Interviewer: We start with a 66-residue minibinder for the head decoration protein from Bacillales.

The starting design: LRALVKRSRRRMYRAVRSMIVVLIQMLQQVPPGSEEAREIERRIERLREYARSMDEVFEEILEALQ

The target: MNLVSNVSEFKYDSLIANVSFPIQTAAIALASGNGLLVRGSVLGKTADNSIILVGGETTATAEFILAEDVDTGDTAGSTVNAIVYVSGAFNRNALVFDGTATANDCEEDLKKFGIYLKAVL

How does the binder sit?

Designer: It has two helices joined by a loop, and no reliable placement on the target. Nothing here is measured in a lab; structures and outcomes alike are computed predictions.

Interviewer: R48Q replaces an arginine in the binder's second helix that has no assignable contacts. Tell me if it compromises binding.

Designer: No, predicted binding is about the same, and the starting design remains the current lead. The variant has no settled position either, so contacts can't explain the result.

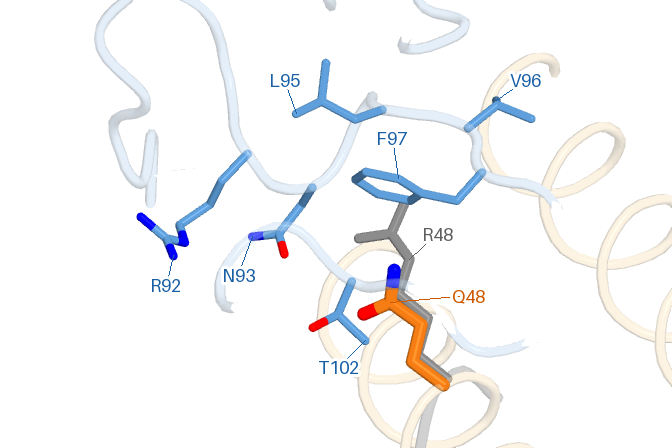
R48Q, with the old side chain gray, the new one orange, and target residues including R92, N93 and L95 blue. Each close-up shows one of several predicted models, with close polar atoms joined by dashes; the description keeps to bonds found in a majority of the models.

Interviewer: In the first helix, binder Q28 also has no definite partner. Does Q28K show enhanced affinity over the current lead?

Designer: No, predicted affinity is diminished. A positive charge may be unwelcome here, but with the placement still uncertain, that is a guess.

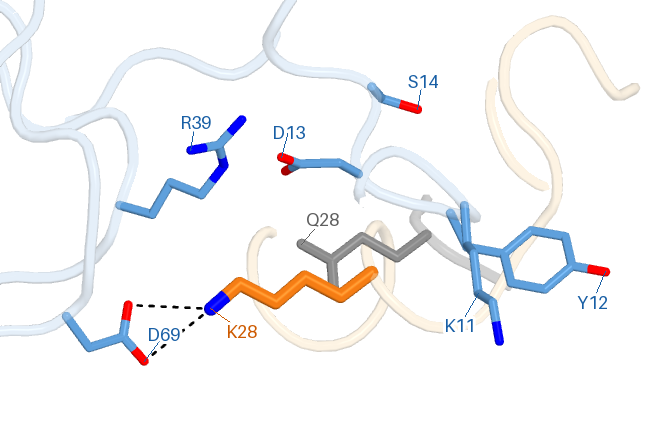
Q28K, with target residues including K11, Y12, D13 and S14.

Interviewer: I24R changes a first-helix isoleucine whose contacts are unknown. Is it something I'd regret ordering?

Designer: Probably; modelled binding gets worse. A hydrophobic side chain becomes long and charged, but there is no dependable interface to show why that matters.

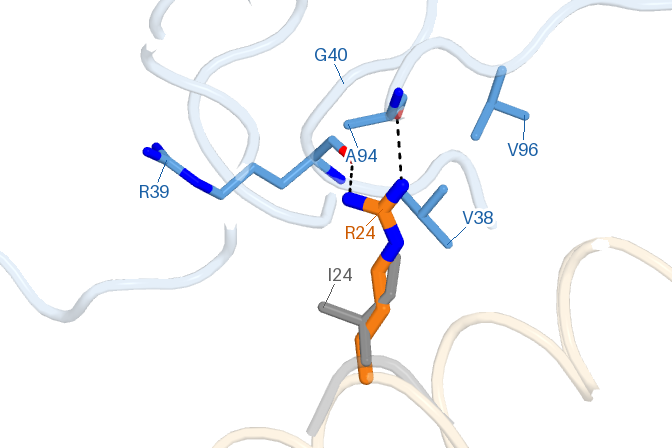
I24R, with the old binder laid onto the new pose, near target V38, A94 and V96.

Interviewer: Binder R17, on the same helix, has no clear contacts either. Does R17M hold on to the target more tightly?

Designer: Seemingly not; its predicted grip loosens. The binder still finds no definite site, so the cause is unclear. We keep the starting design.

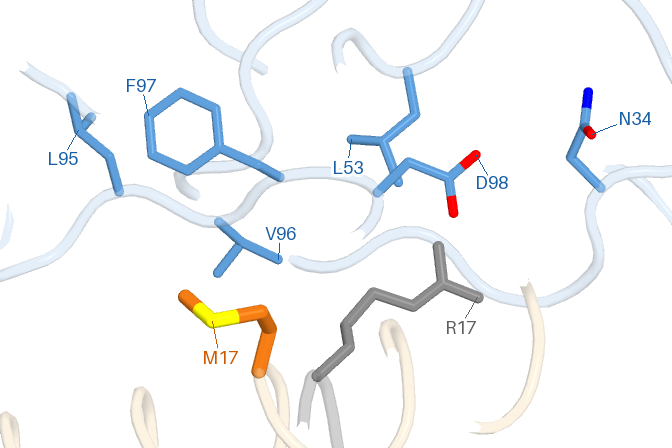
R17M, with target residues including L53, V96 and D98.

Interviewer: Back to binder Q28, still without an assigned partner. Assess whether Q28D is likely to gain or lose affinity.

Designer: It is predicted to gain, and becomes the current lead. The binder now takes a defined position, with D28 hydrogen-bonding to both the backbone and side chain of target S14. Aspartate's short carboxylate is a good hydrogen-bond acceptor and probably anchors the helix to this target loop, which lysine could not do in the same way.

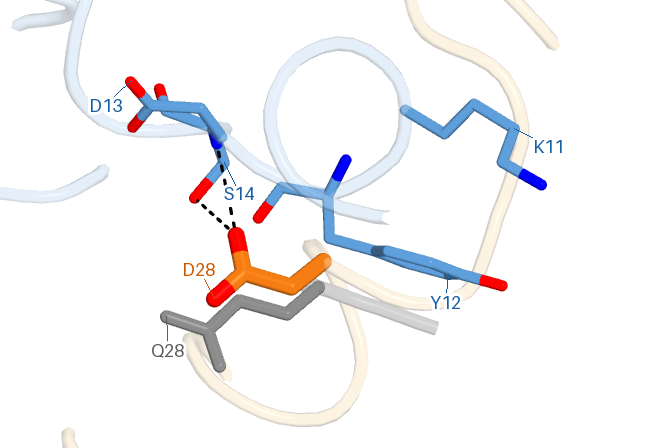
Q28D, with target K11, Y12, D13 and S14.

Interviewer: E41, in the binder's second helix, hydrogen-bonds to target N91 and rests against N93 and L121. Should E41T be considered a downgrade?

Designer: No, a predicted upgrade, and it is carried forward. T41 keeps only the contact with target N93, so the contacts alone don't explain the gain. Perhaps a small neutral side chain is easier to bury here than a charged glutamate.

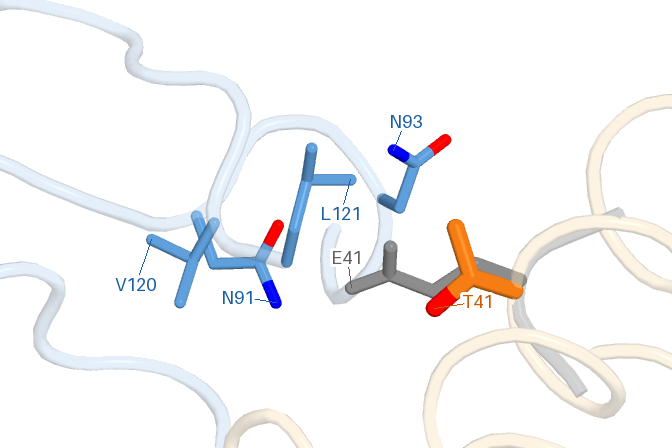
E41T, with target N91, N93, V120 and L121.

Interviewer: Binder A15, in the first helix, makes no lasting contact with the target. Tell me if A15S compromises binding.

Designer: No, computed binding is intact. Serine doesn't engage the target either, which probably explains the indifference. The current lead keeps alanine.

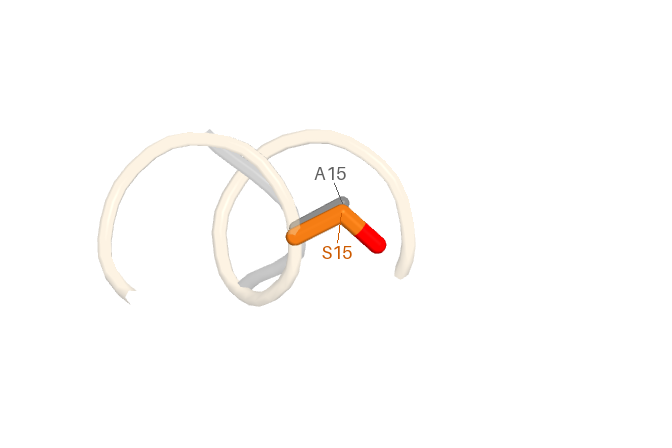
A15S, with no target residue close enough to be drawn.

Interviewer: Binder I24 now lies against target A94. Does I24V show enhanced affinity over the current lead?

Designer: No, it is diminished in the prediction. Valine still meets A94, but with one carbon fewer it probably fills the space less well. Arginine also loses here, which suggests that both size and hydrophobic character matter. Isoleucine stays.

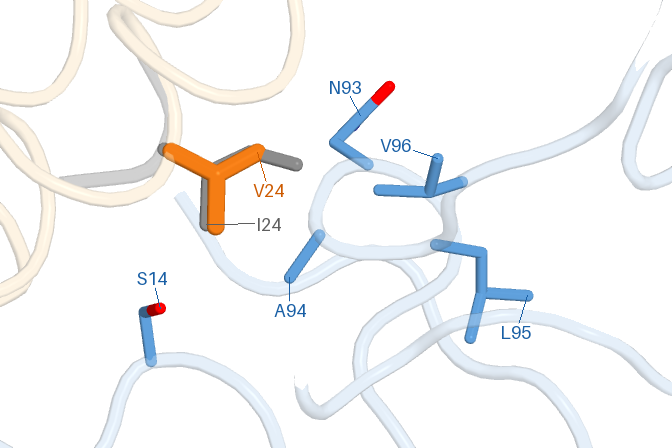
I24V, with target residues including S14, A94 and V96.

Interviewer: A51N and E56G come together in the binder's second helix. A51 only grazes target T100, and E56 has no consistent partner. Would I regret ordering the pair?

Designer: No, it improves predicted binding, and both mutations join the current lead. N51 hydrogen-bonds to the backbone of target G99, while G56 makes no regular contact. An amide reaching exposed loop backbone is a plausible cause, but neither mutation appears alone, so neither can take the credit.

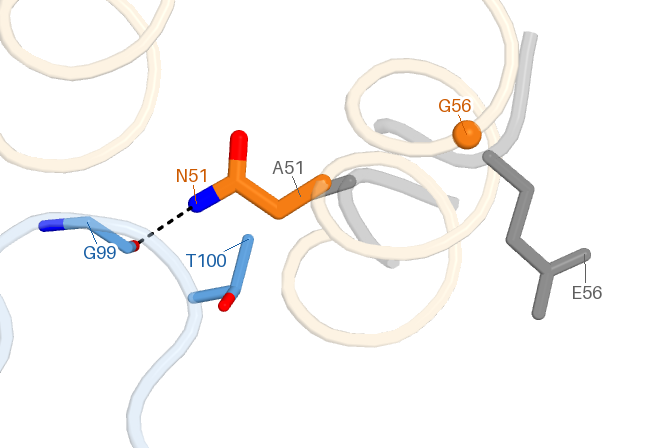
A51N and E56G, with target G99 and T100.

Interviewer: Binder D28 now has its hydrogen bonds to target S14, plus one from its own backbone to that of target Y12. Does D28R hold on more tightly?

Designer: Seemingly not; its predicted grip loosens sharply, and the binder no longer has a reliable placement. Arginine's side chain is bulky, positive and unable to accept hydrogen bonds as aspartate does, so it probably destroys the anchor at S14. That agrees with the lysine result.

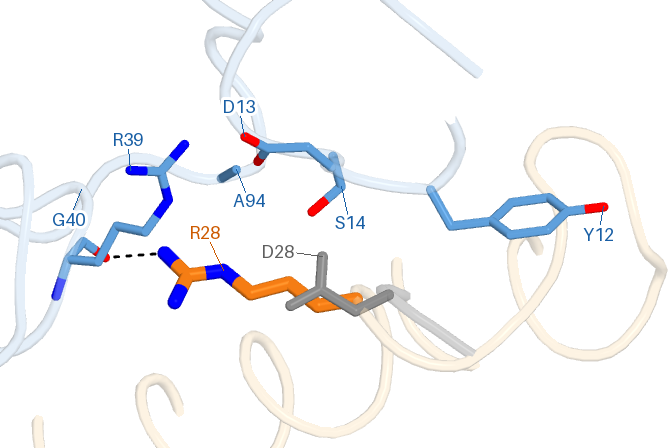
D28R, with target residues including Y12, D13 and S14.

Interviewer: Next door, binder L27 nestles against target S14. Is L27I likely to gain or lose affinity?

Designer: It is expected to lose a great deal. I27 only brushes S14. Isoleucine has the same atoms as leucine but branches nearer the backbone, which may spoil the fit or disturb the helix beside D28. The contact change is small for so large a loss, so that explanation is tentative.

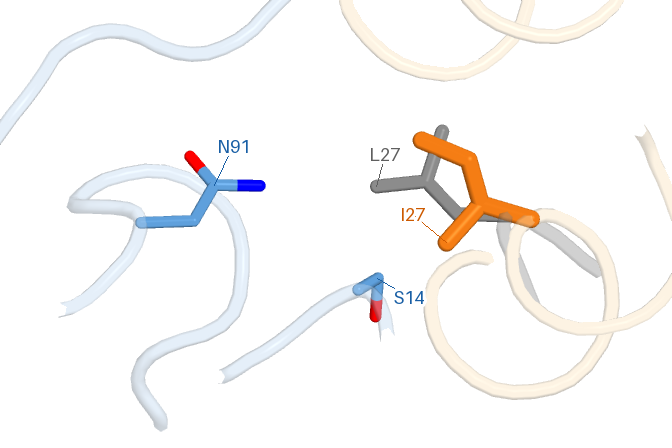
L27I, with target S14 and N91.

Interviewer: Binder R48 now hydrogen-bonds to the backbone of target R92 and L95. We would like to know whether R48E counts as a downgrade.

Designer: Yes, a large predicted downgrade, and the binder's position becomes uncertain. Arginine can donate hydrogen bonds to backbone carbonyls, whereas glutamate cannot and may repel them. The earlier R48Q may be harmless because glutamine can still donate, or because that design has no settled interface to lose.

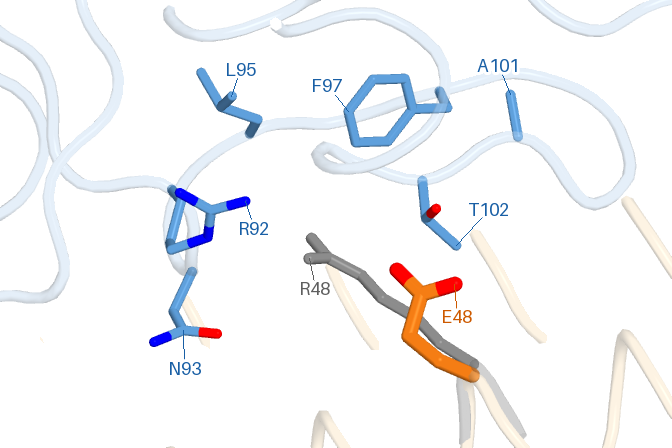
R48E, laid onto the earlier design's pose, near target R92, N93 and L95.

Interviewer: Take D28Q with Q29R, both in the first helix. Binder D28 bonds to target Y12 and S14, and Q29 leans on target K11. Tell me if the pair compromises binding.

Designer: Yes, modelled binding is compromised. Q28 keeps the backbone bond to Y12 but loses both bonds to S14. R29 forms a salt bridge with target E9, yet sits near the like charge of K11. Either mutation could hurt, though the earlier gain from Q28D makes the lost S14 bonds a reasonable suspect.

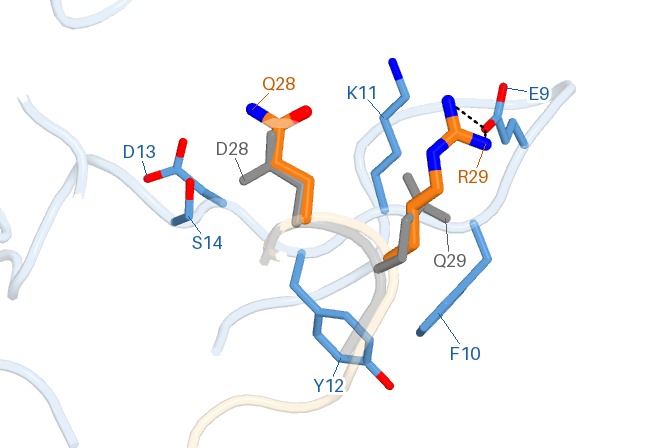
D28Q and Q29R, with target residues including E9, K11, Y12 and S14.

Interviewer: D55, in the binder's second helix, sits against target T100. Does D55Q show enhanced affinity?

Designer: No, predicted affinity is comparable, so aspartate stays. Q55 keeps that contact and adds a hydrogen bond to T100. The new bond may merely replace one with water, bringing little net benefit.

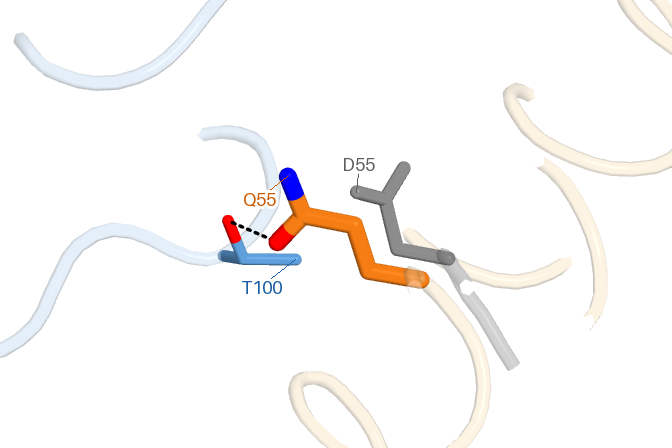
D55Q, with target T100.

Interviewer: Now D28S with P32V. Binder D28 bonds to target Y12 and S14, while P32, in the binder's loop, rests on Y12. Is this a design I'd regret ordering?

Designer: Probably; computed binding gets worse, and neither mutation is kept. S28 retains only the backbone bond to Y12, and V32 leaves Y12 for a glancing contact with target V120. Losing the S14 bonds, the proline's fit against tyrosine, or its stiffening of the loop could each contribute; this design can't separate them.

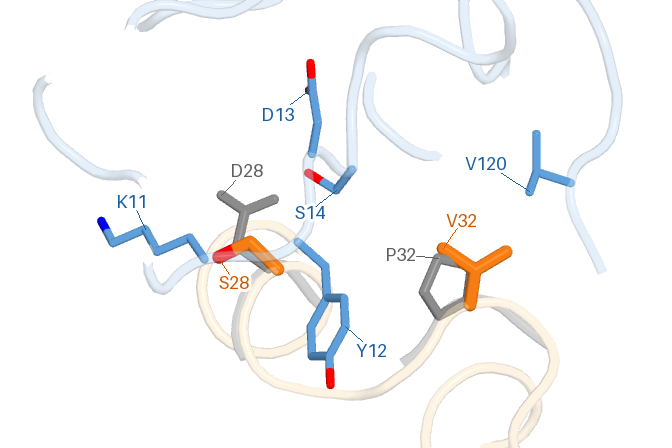
D28S and P32V, with target residues including Y12, S14 and V120.

Interviewer: Binder Y13, in the first helix, lies against target G99 and T100. Does Y13W hold on to the target more tightly?

Designer: Seemingly yes, by the prediction, and it becomes the current lead. W13 contacts target E57 and G99, and elsewhere binder D28 gains a contact with target K11. The larger ring probably spans the two target loops carrying E57 and G99 better than tyrosine does.

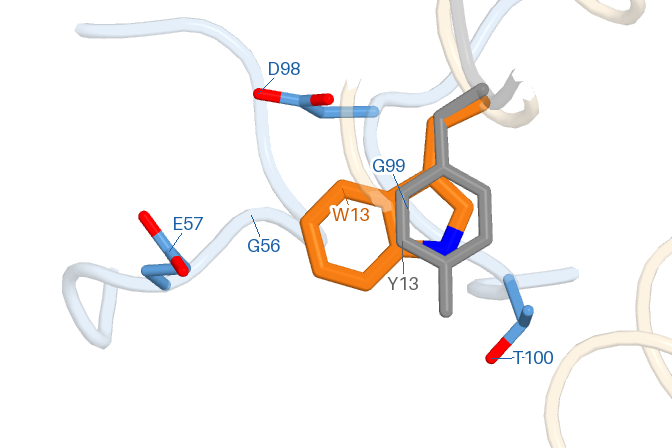
Y13W, with target residues including E57, G99 and T100.

Interviewer: Which design is best overall?

Designer: The one carrying Y13W, Q28D, E41T, A51N and E56G. Its predicted binding is far better than the starting design's, and its interface is modelled with confidence.

Its sequence: LRALVKRSRRRMWRAVRSMIVVLIQMLDQVPPGSEEAREITRRIERLREYNRSMDGVFEEILEALQ

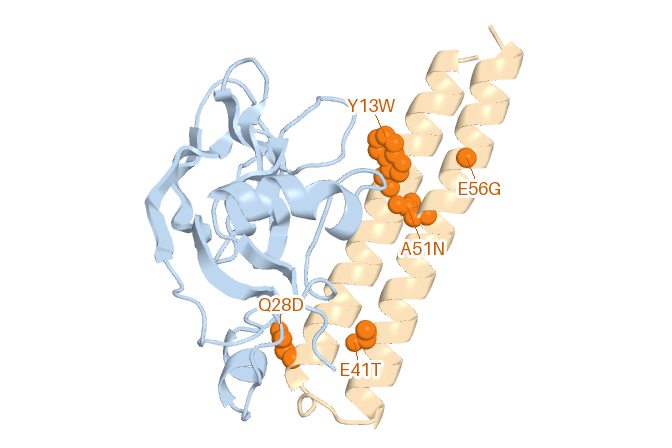
The whole final complex, with the target pale blue, the binder pale orange, and side chains that differ from the start as orange spheres.

Interviewer: So what does this target want from a binder?

Designer: The predictions favor hydrogen bonds to the target's loops, supported by closely fitting hydrophobic side chains. The clearest polar requirements are aspartate at binder position 28, bonding to target S14, and arginine at 48, which in the final design bonds to the backbone of target N93 and L95. For packing, they favor leucine at 27 against target S14, isoleucine at 24 against A94, and tryptophan at 13 across E57 and G99. At 41, beside target N93, small neutral threonine does better than glutamate.

Binder N51, bonding to target G99, and P32, against target Y12, have support only from paired mutations. Other contacts complete the modelled interface: binder R10 forms a salt bridge with target E57, R17 lies on target L53 and V96, V21 on target V38 and V96, and P31 on target Y12. Binder position 55 accepts aspartate or glutamine, and position 15 alanine or serine.

The predictions argue against a positive charge at 28, a negative charge at 48, and assuming that similar hydrophobic residues are interchangeable at 24 or 27. An extra hydrogen bond or salt bridge is no guarantee of a better design.